User: A tryptophan lies among the strands that form this site on 3-hydroxyacyl-[acyl-carrier-protein] dehydratase from Pectinatus. The binder is a nanobody, numbered sequentially.

Target: MKAIENFLPQRAPFLFVDEILHADNTKIIGQKYYGSDFKFYDILNNKKIIPSTILIESLMQCGGAGCKILQLTTDKRLAAAAIDAVKIHQIVSIPNTIKMTINNLRIRDKTIYQEGYAWLNDELILSAKWHCIAIKNL

Starting nanobody: QVQLQESGGGLVQPGGSLRLSCAASGFTFSRHPMRWYRQAPGEEREFVAFINSDGDTTNYADSVKGRFTISRDNGKNTLYLQMNSLKPEDTAVYFCVAMLGAYYDSWGQGTQVTVSS

Folding the sequences together gives this model.
Amino acid sequence: MKAIENFLPQRAPFLFVDEILHADNTKIIGQKYYGSDFKFYDILNNKKIIPSTILIESLMQCGGAGCKILQLTTDKRLAAAAIDAVKIHQIVSIPNTIKMTINNLRIRDKTIYQEGYAWLNDELILSAKWHCIAIKNL
Amino acid sequence: QVQLQESGGGLVQPGGSLRLSCAASGFTFSRHPMRWYRQAPGEEREFVAFINSDGDTTNYADSVKGRFTISRDNGKNTLYLQMNSLKPEDTAVYFCVAMLGAYYDSWGQGTQVTVSS
Repeated sequence: MKAIENFLPQRAPFLFVDEILHADNTKIIGQKYYGSDFKFYDILNNKKIIPSTILIESLMQCGGAGCKILQLTTDKRLAAAAIDAVKIHQIVSIPNTIKMTINNLRIRDKTIYQEGYAWLNDELILSAKWHCIAIKNL
Repeated sequence: QVQLQESGGGLVQPGGSLRLSCAASGFTFSRHPMRWYRQAPGEEREFVAFINSDGDTTNYADSVKGRFTISRDNGKNTLYLQMNSLKPEDTAVYFCVAMLGAYYDSWGQGTQVTVSS
């Protein structure tokens, strides 16, 4: 299995997907471990928590890596153009592993519309929808 | 406990229509995307349609596009599949599926749809 870096341009410390566990025409599944050494935490009620903006970026990186694996963007790079909706159901502390499911809602010649769900132990913590545009590699 | 109960299946002539329903309980229906799958005898289960949690975005298998419409009523905890212009190839058991976690889907028992002249 190839390293996640083969499917994404992002690198540490701004890489928020550890691996893609599954990718097919109906869903993309990935995960990220947020360890005690994660540096971009917020503080809430004396707990280190995973920022919602990091979780949204993690979902979008998971979606982009999945699209690359599925060969939907073979000679192009995906860029997020708009985020349509975010729903936050829970705040999650570190350390924890977050699993992510992504659905390709619409695939067009130069755009992909995706929806993602972040899970902690099979509980929904956050969902988001976003548009990606395909841009030429430079 | 999670329960999904499909209904509305039956025997119909080619070109006819059916509306399937799926009553959901045991989870917060409005927070979860839903799917329809089908399985013909001797075949693997096949994706039919997807609807997101709000109901504003859908996706369909190519074989049913333009003929089938997925919808949901979050006030009634019910998922629907309107099937028009039915063909013999649509004959299958149809399953309601709730996405409850990354690897946790819950499946109904299915309802039989038979398209025959």

What is the evidence?

Expert: Every structure and outcome here is computed, and none is measured.

User: The first step is Asp56→Glu/Thr57→Phe in CDR2. The starting nanobody has no reliable placement, so neither has known contacts.

Expert: Predicted affinity increases greatly, making this the running best. Glu56 forms a salt bridge with the target's Lys129, and Phe57 lies against its Leu105, Arg106 and Tyr113. Charge pairing and a broad ring probably anchor the loop, though their shares are unknown.

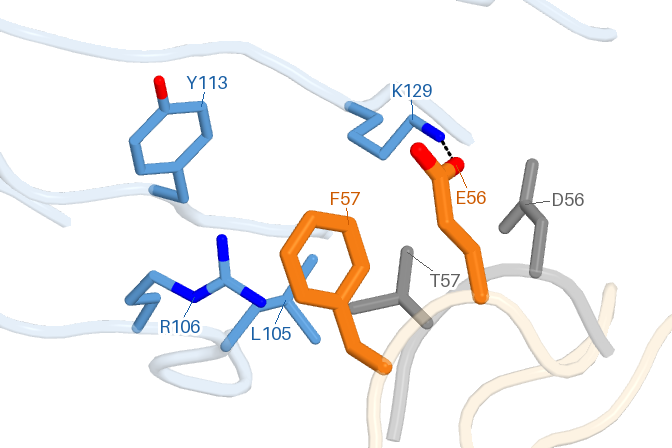
Asp56→Glu/Thr57→Phe near Leu105, Arg106, Tyr113 and Lys129, with old side chains gray, new ones orange and target residues blue. These views use one predicted model apiece and draw its polar contacts as dashes; the text goes by what most predictions agree on, which may be fewer bonds.

User: What about Phe50→Val/Tyr104→Thr? Phe50 rests on the target's Asn103 and Leu105, Tyr104 on its Asp122.

Expert: The variant underperforms badly in silico and cannot be placed reliably. Two small branched side chains may leave gaps where the rings were.

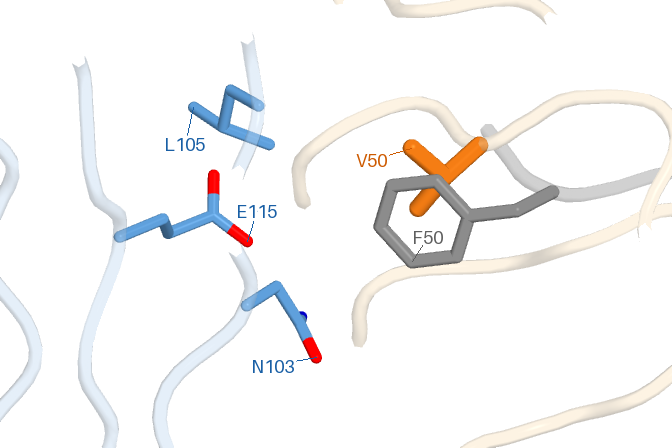
Phe50→Val beside the target's Asn103, Leu105 and Glu115.

User: Next is Asn52→Gln/Leu100→Pro/Tyr104→Phe. Asn52 hydrogen-bonds to the target's Glu115, Leu100 grazes its Trp119 and Asp122, and Tyr104 meets Asp122.

Expert: Predicted binding is sharply reduced, with no dependable pose. A longer amide, a constrained backbone or a missing hydroxyl could each be responsible.

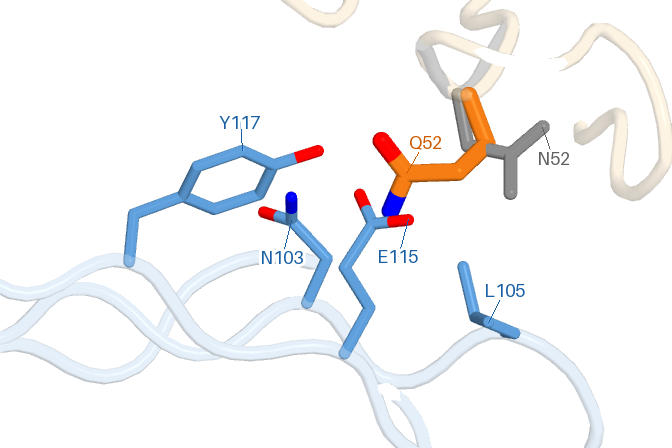
Asn52→Gln, overlaid on the earlier pose, near the target's Glu115 and Tyr117.

User: And Arg31→Glu/Pro33→Asn/Leu100→Ala? Arg31 touches the target's His89 and Leu124, Pro33 its Tyr117, and Leu100 skims Trp119.

Expert: This is far inferior by the score, and its placement is uncertain. Reversing a charge while loosening CDR1 may disturb the loop's fit.

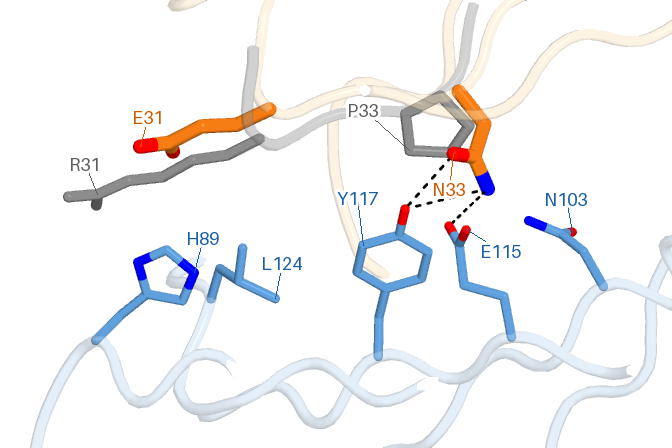
Arg31→Glu/Pro33→Asn near the target's His89, Tyr117 and Leu124.

User: Phe50→Ser/Asn52→Leu replaces the ring on the target's Leu105 and the amide bonded to its Glu115. What happens?

Expert: Predicted binding is essentially unchanged, so the running best stays. The nanobody shifts: Ser50 takes over the bond to Glu115, and Leu52 meets the target's Tyr117 and Ser127. Framework residues Tyr37 and Glu44 reach the target's Thr26 and Asn25, respectively, while CDR1 loses contacts with His89, Tyr117 and Trp119. Gains and losses seem to cancel.

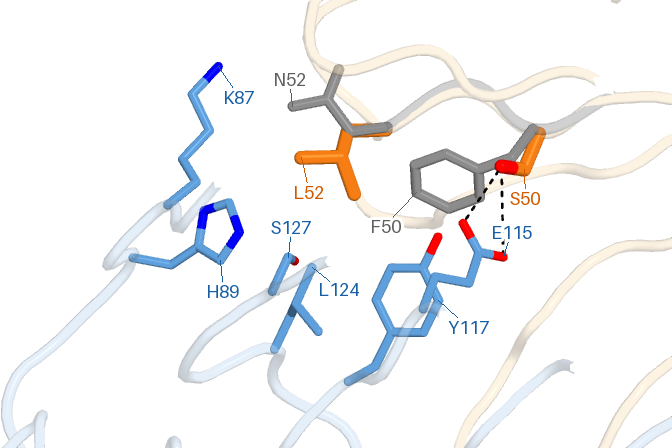
Phe50→Ser/Asn52→Leu, with the old binder overlaid on the new pose, near the target's Glu115, Tyr117 and Ser127.

User: How about Pro33→Arg/Phe50→Asn, where proline touches the target's Tyr117 and phenylalanine its Asn103 and Leu105?

Expert: It is predicted to bind much more weakly, without a settled pose. Polar replacements may sacrifice both hydrophobic contacts with nothing in return.

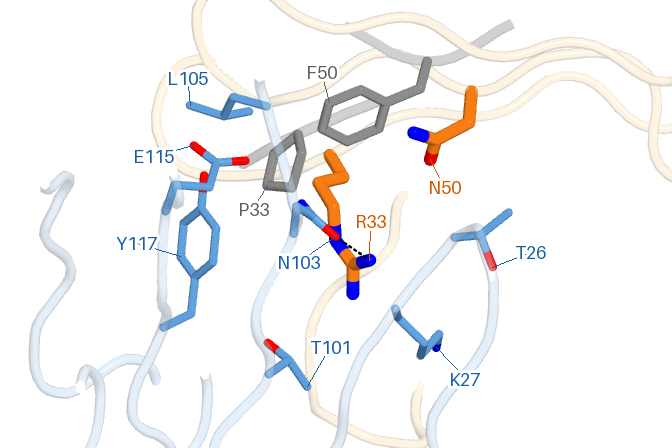
Pro33→Arg/Phe50→Asn near the target's Asn103, Leu105 and Tyr117.

User: In CDR3, Tyr103 covers the target's Leu21, Ile29 and Lys99, and Tyr104 its Asp122. What does Tyr103→Thr/Tyr104→His do?

Expert: It performs about equally in silico and is not kept. Thr103 only brushes Ile29 and Lys99, but His104 adds a hydrogen bond to Asp122, and the binder's Ala102 reaches the target's Trp119. These additions may offset the lost ring.

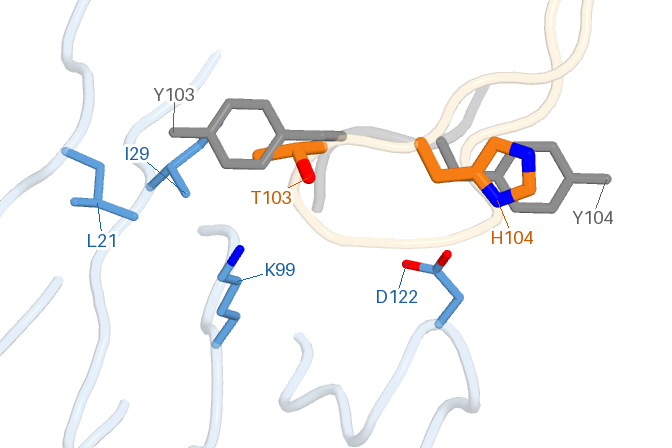
Tyr103→Thr/Tyr104→His beside the target's Leu21, Ile29, Lys99 and Asp122.

User: Then comes Leu100→Trp/Tyr104→Leu, at the light contact with the target's Trp119 and the ring against its Asp122.

Expert: Predicted affinity decreases steeply, and no clear pose emerges. Tryptophan may crowd the loop, and leucine offers aspartate no polar partner.

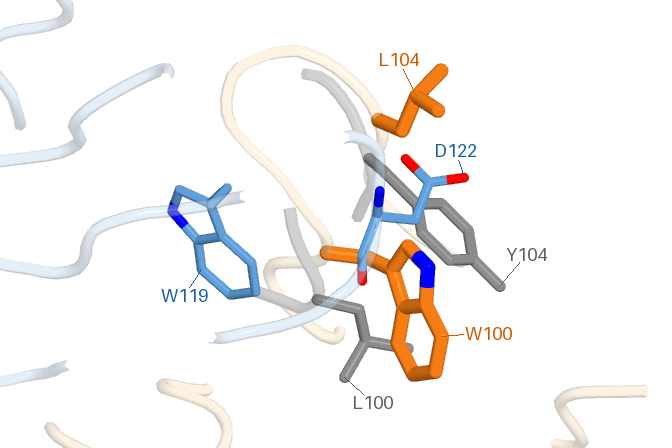
Leu100→Trp/Tyr104→Leu near the target's Trp119 and Asp122.

User: What of Phe57→Ser/Met99→Glu/Tyr103→Phe? On the target, Phe57 touches Leu105, Arg106 and Tyr113; Met99 touches Tyr117 and Trp119; and Tyr103 touches Leu21, Ile29 and Lys99.

Expert: Predicted binding is improved, and all three carry forward. Glu99 forms a salt bridge with the target's Lys27, hydrogen-bonds to Thr101 and still contacts Trp119. Phe103 keeps tyrosine's partners, Ser57 retains only Leu105, and the binder's Ser53 gains a backbone hydrogen bond to Tyr117. The new charge pair is a plausible cause, though it is not isolated.

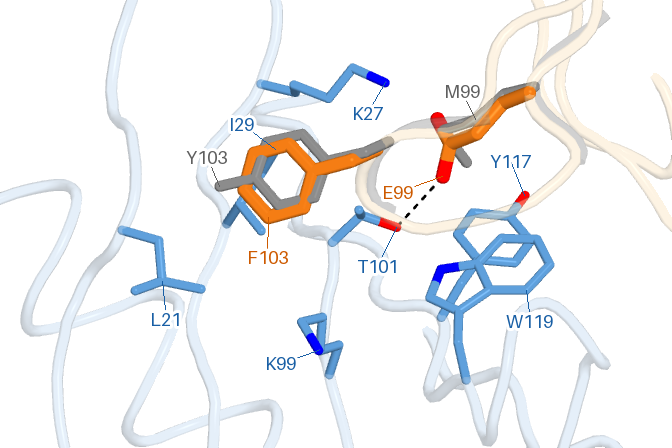
Met99→Glu/Tyr103→Phe near the target's Leu21, Lys27, Ile29, Thr101 and Trp119.

User: And Arg31→Tyr/Asp105→Gly? Arg31 touches the target's His89, and Asp105 pairs with its Lys27.

Expert: This underperforms the running best in silico. Tyr31 keeps His89, but Gly105 makes no lasting contact, and the binder's Glu99 also loses its bridge to Lys27. Leaving that lysine unpaired probably explains the decline.

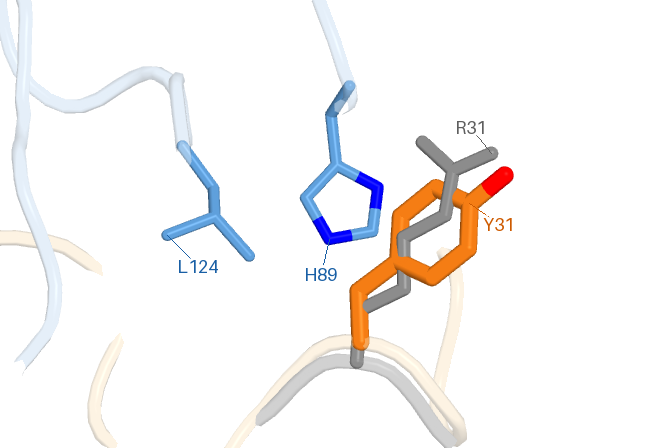
Arg31→Tyr beside the target's His89 and Leu124.

User: Consider Glu99→Gln/Tyr104→Val. Glu99 engages the target's Lys27, Thr101 and Trp119, and Tyr104 its Asp122.

Expert: Predicted binding is greatly reduced. Gln99 keeps Thr101 and Trp119 but has no charge for the salt bridge, while Val104 still touches Asp122. The binder's Asn52 also loses its bond to Glu115. The missing charge likely matters, although valine may contribute.

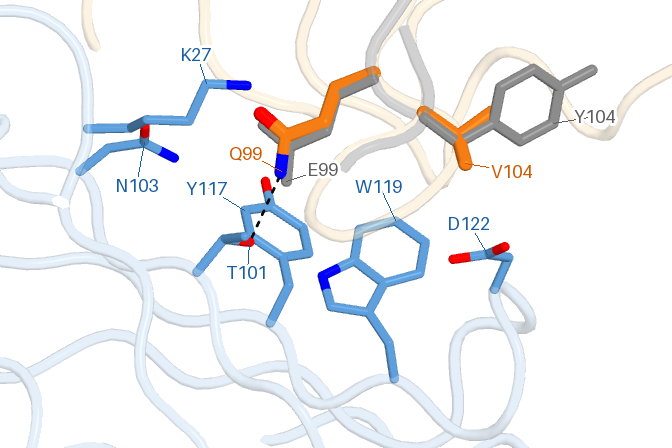
Glu99→Gln/Tyr104→Val near the target's Lys27, Thr101, Trp119 and Asp122.

User: What about His32→Tyr/Ser57→Phe? His32 leans on the target's Trp119, and Ser57 on its Leu105.

Expert: The pair is superior by the score and joins the running best. Tyr32 spans the target's Trp119 and Leu124, Phe57 regains Arg106 and Tyr113, and the binder's Asn59 bonds to the backbone of Leu105. Broader aromatic coverage seems to outweigh losing Ser53's bond to Tyr117.

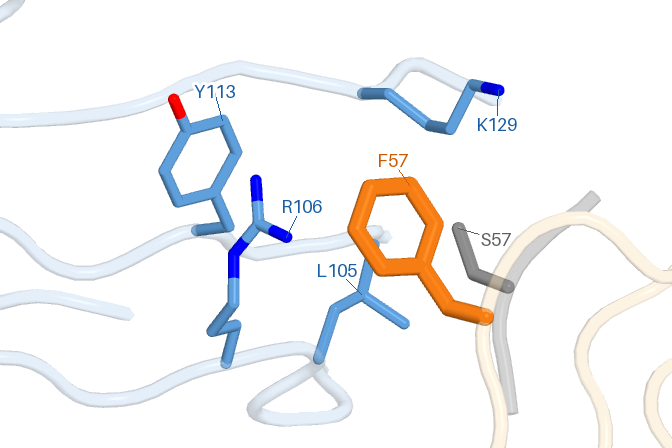
Ser57→Phe beside the target's Leu105, Arg106 and Tyr113.

User: Next, Arg35→Thr/Phe50→Thr/Leu100→His. Arg35 hydrogen-bonds to the target's Thr26 backbone and Asn103, close to the like-charged Lys27. Phe50 covers Asn103 and Leu105, and Leu100 grazes Trp119 and Asp122.

Expert: Predicted affinity decreases heavily, leaving no trustworthy pose. Losing the hydrogen bonds and the ring may cost more than relieving the repulsion gains.

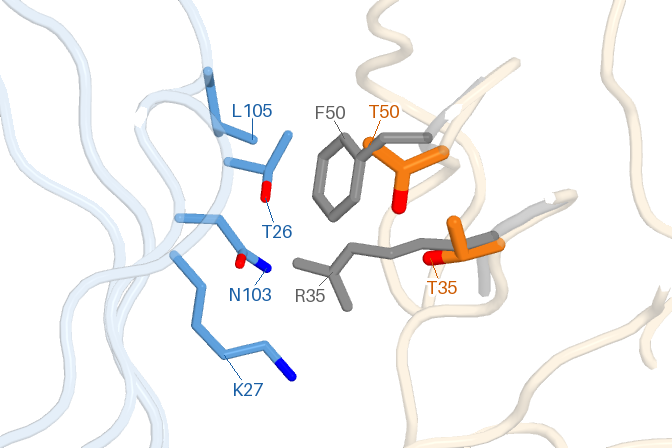
Arg35→Thr/Phe50→Thr near the target's Thr26, Lys27, Asn103 and Leu105.

User: How does Asn52→Lys/Leu100→Lys fare? Asn52 bonds to the target's Glu115, and Leu100 brushes its Trp119 and Asp122.

Expert: It is far inferior by the score, with no reliable placement. Despite the nearby acids, added positive charge may suit this lysine-rich face poorly.

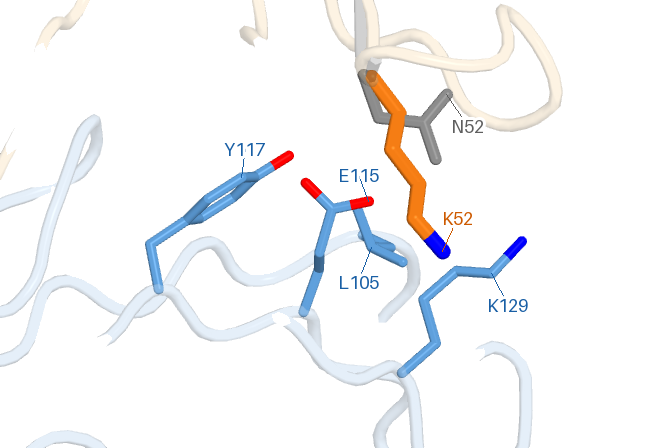
Asn52→Lys, overlaid on the earlier pose, near the target's Glu115 and Lys129.

User: And Gly101→Val/Ala102→Met? Gly101 skims the target's Trp119 and Asp122, and Ala102 touches its Lys99.

Expert: The variant is predicted to bind far more weakly, and its position is unresolved. The loop may lack room for larger side chains, or need glycine's flexibility.

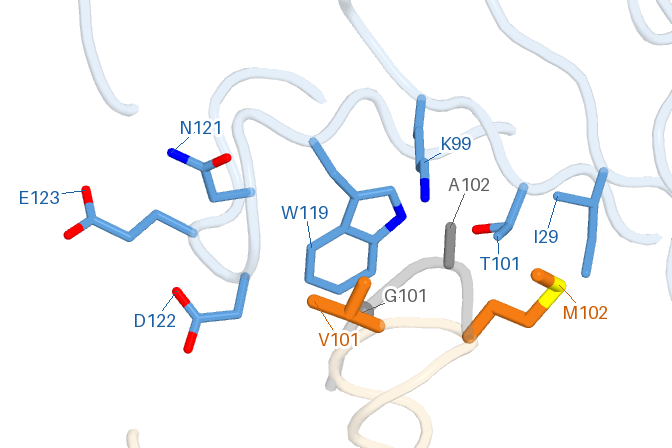
Gly101→Val/Ala102→Met near the target's Lys99, Trp119 and Asp122.

User: Which design is best overall, and what does this target want?

Expert: The best carries His32→Tyr/Asp56→Glu/Thr57→Phe/Met99→Glu/Tyr103→Phe. It far outperforms the start in silico, with a confidently modelled interface.

Final nanobody: QVQLQESGGGLVQPGGSLRLSCAASGFTFSRYPMRWYRQAPGEEREFVAFINSDGEFTNYADSVKGRFTISRDNGKNTLYLQMNSLKPEDTAVYFCVAELGAFYDSWGQGTQVTVSS

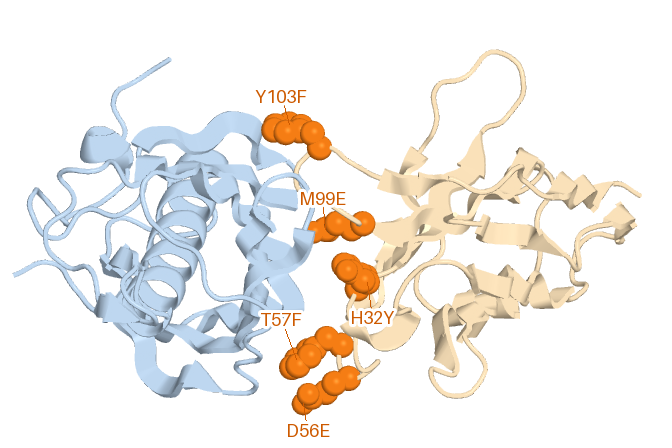
The whole final complex, with the target pale blue, the binder pale orange and side chains that differ from the start as orange spheres.

The predictions favor acids facing the target's lysines: the binder's Asp54 and Glu56 at Lys129, and its Glu99 and Asp105 at Lys27. They also favor aromatic rings, with the binder's Tyr32 on Trp119 and Leu124, Phe50 and Phe57 around Leu105, and Phe103 on Leu21, Ile29 and Lys99. The binder's Arg35, Asn52 and Asn59 supply hydrogen bonds, Pro33 rests on the target's Tyr117, and position 104 seems to suit a polar ring, tyrosine or histidine.

They disfavor removing the acids near Lys27, adding positive charge, enlarging the binder's Gly101 and Ala102, or shrinking Phe50 without compensating contacts. Every variant replacing the binder's Leu100 also does much worse, which its slight contacts do not explain. Since mutations always come in groups here, these preferences remain inferences.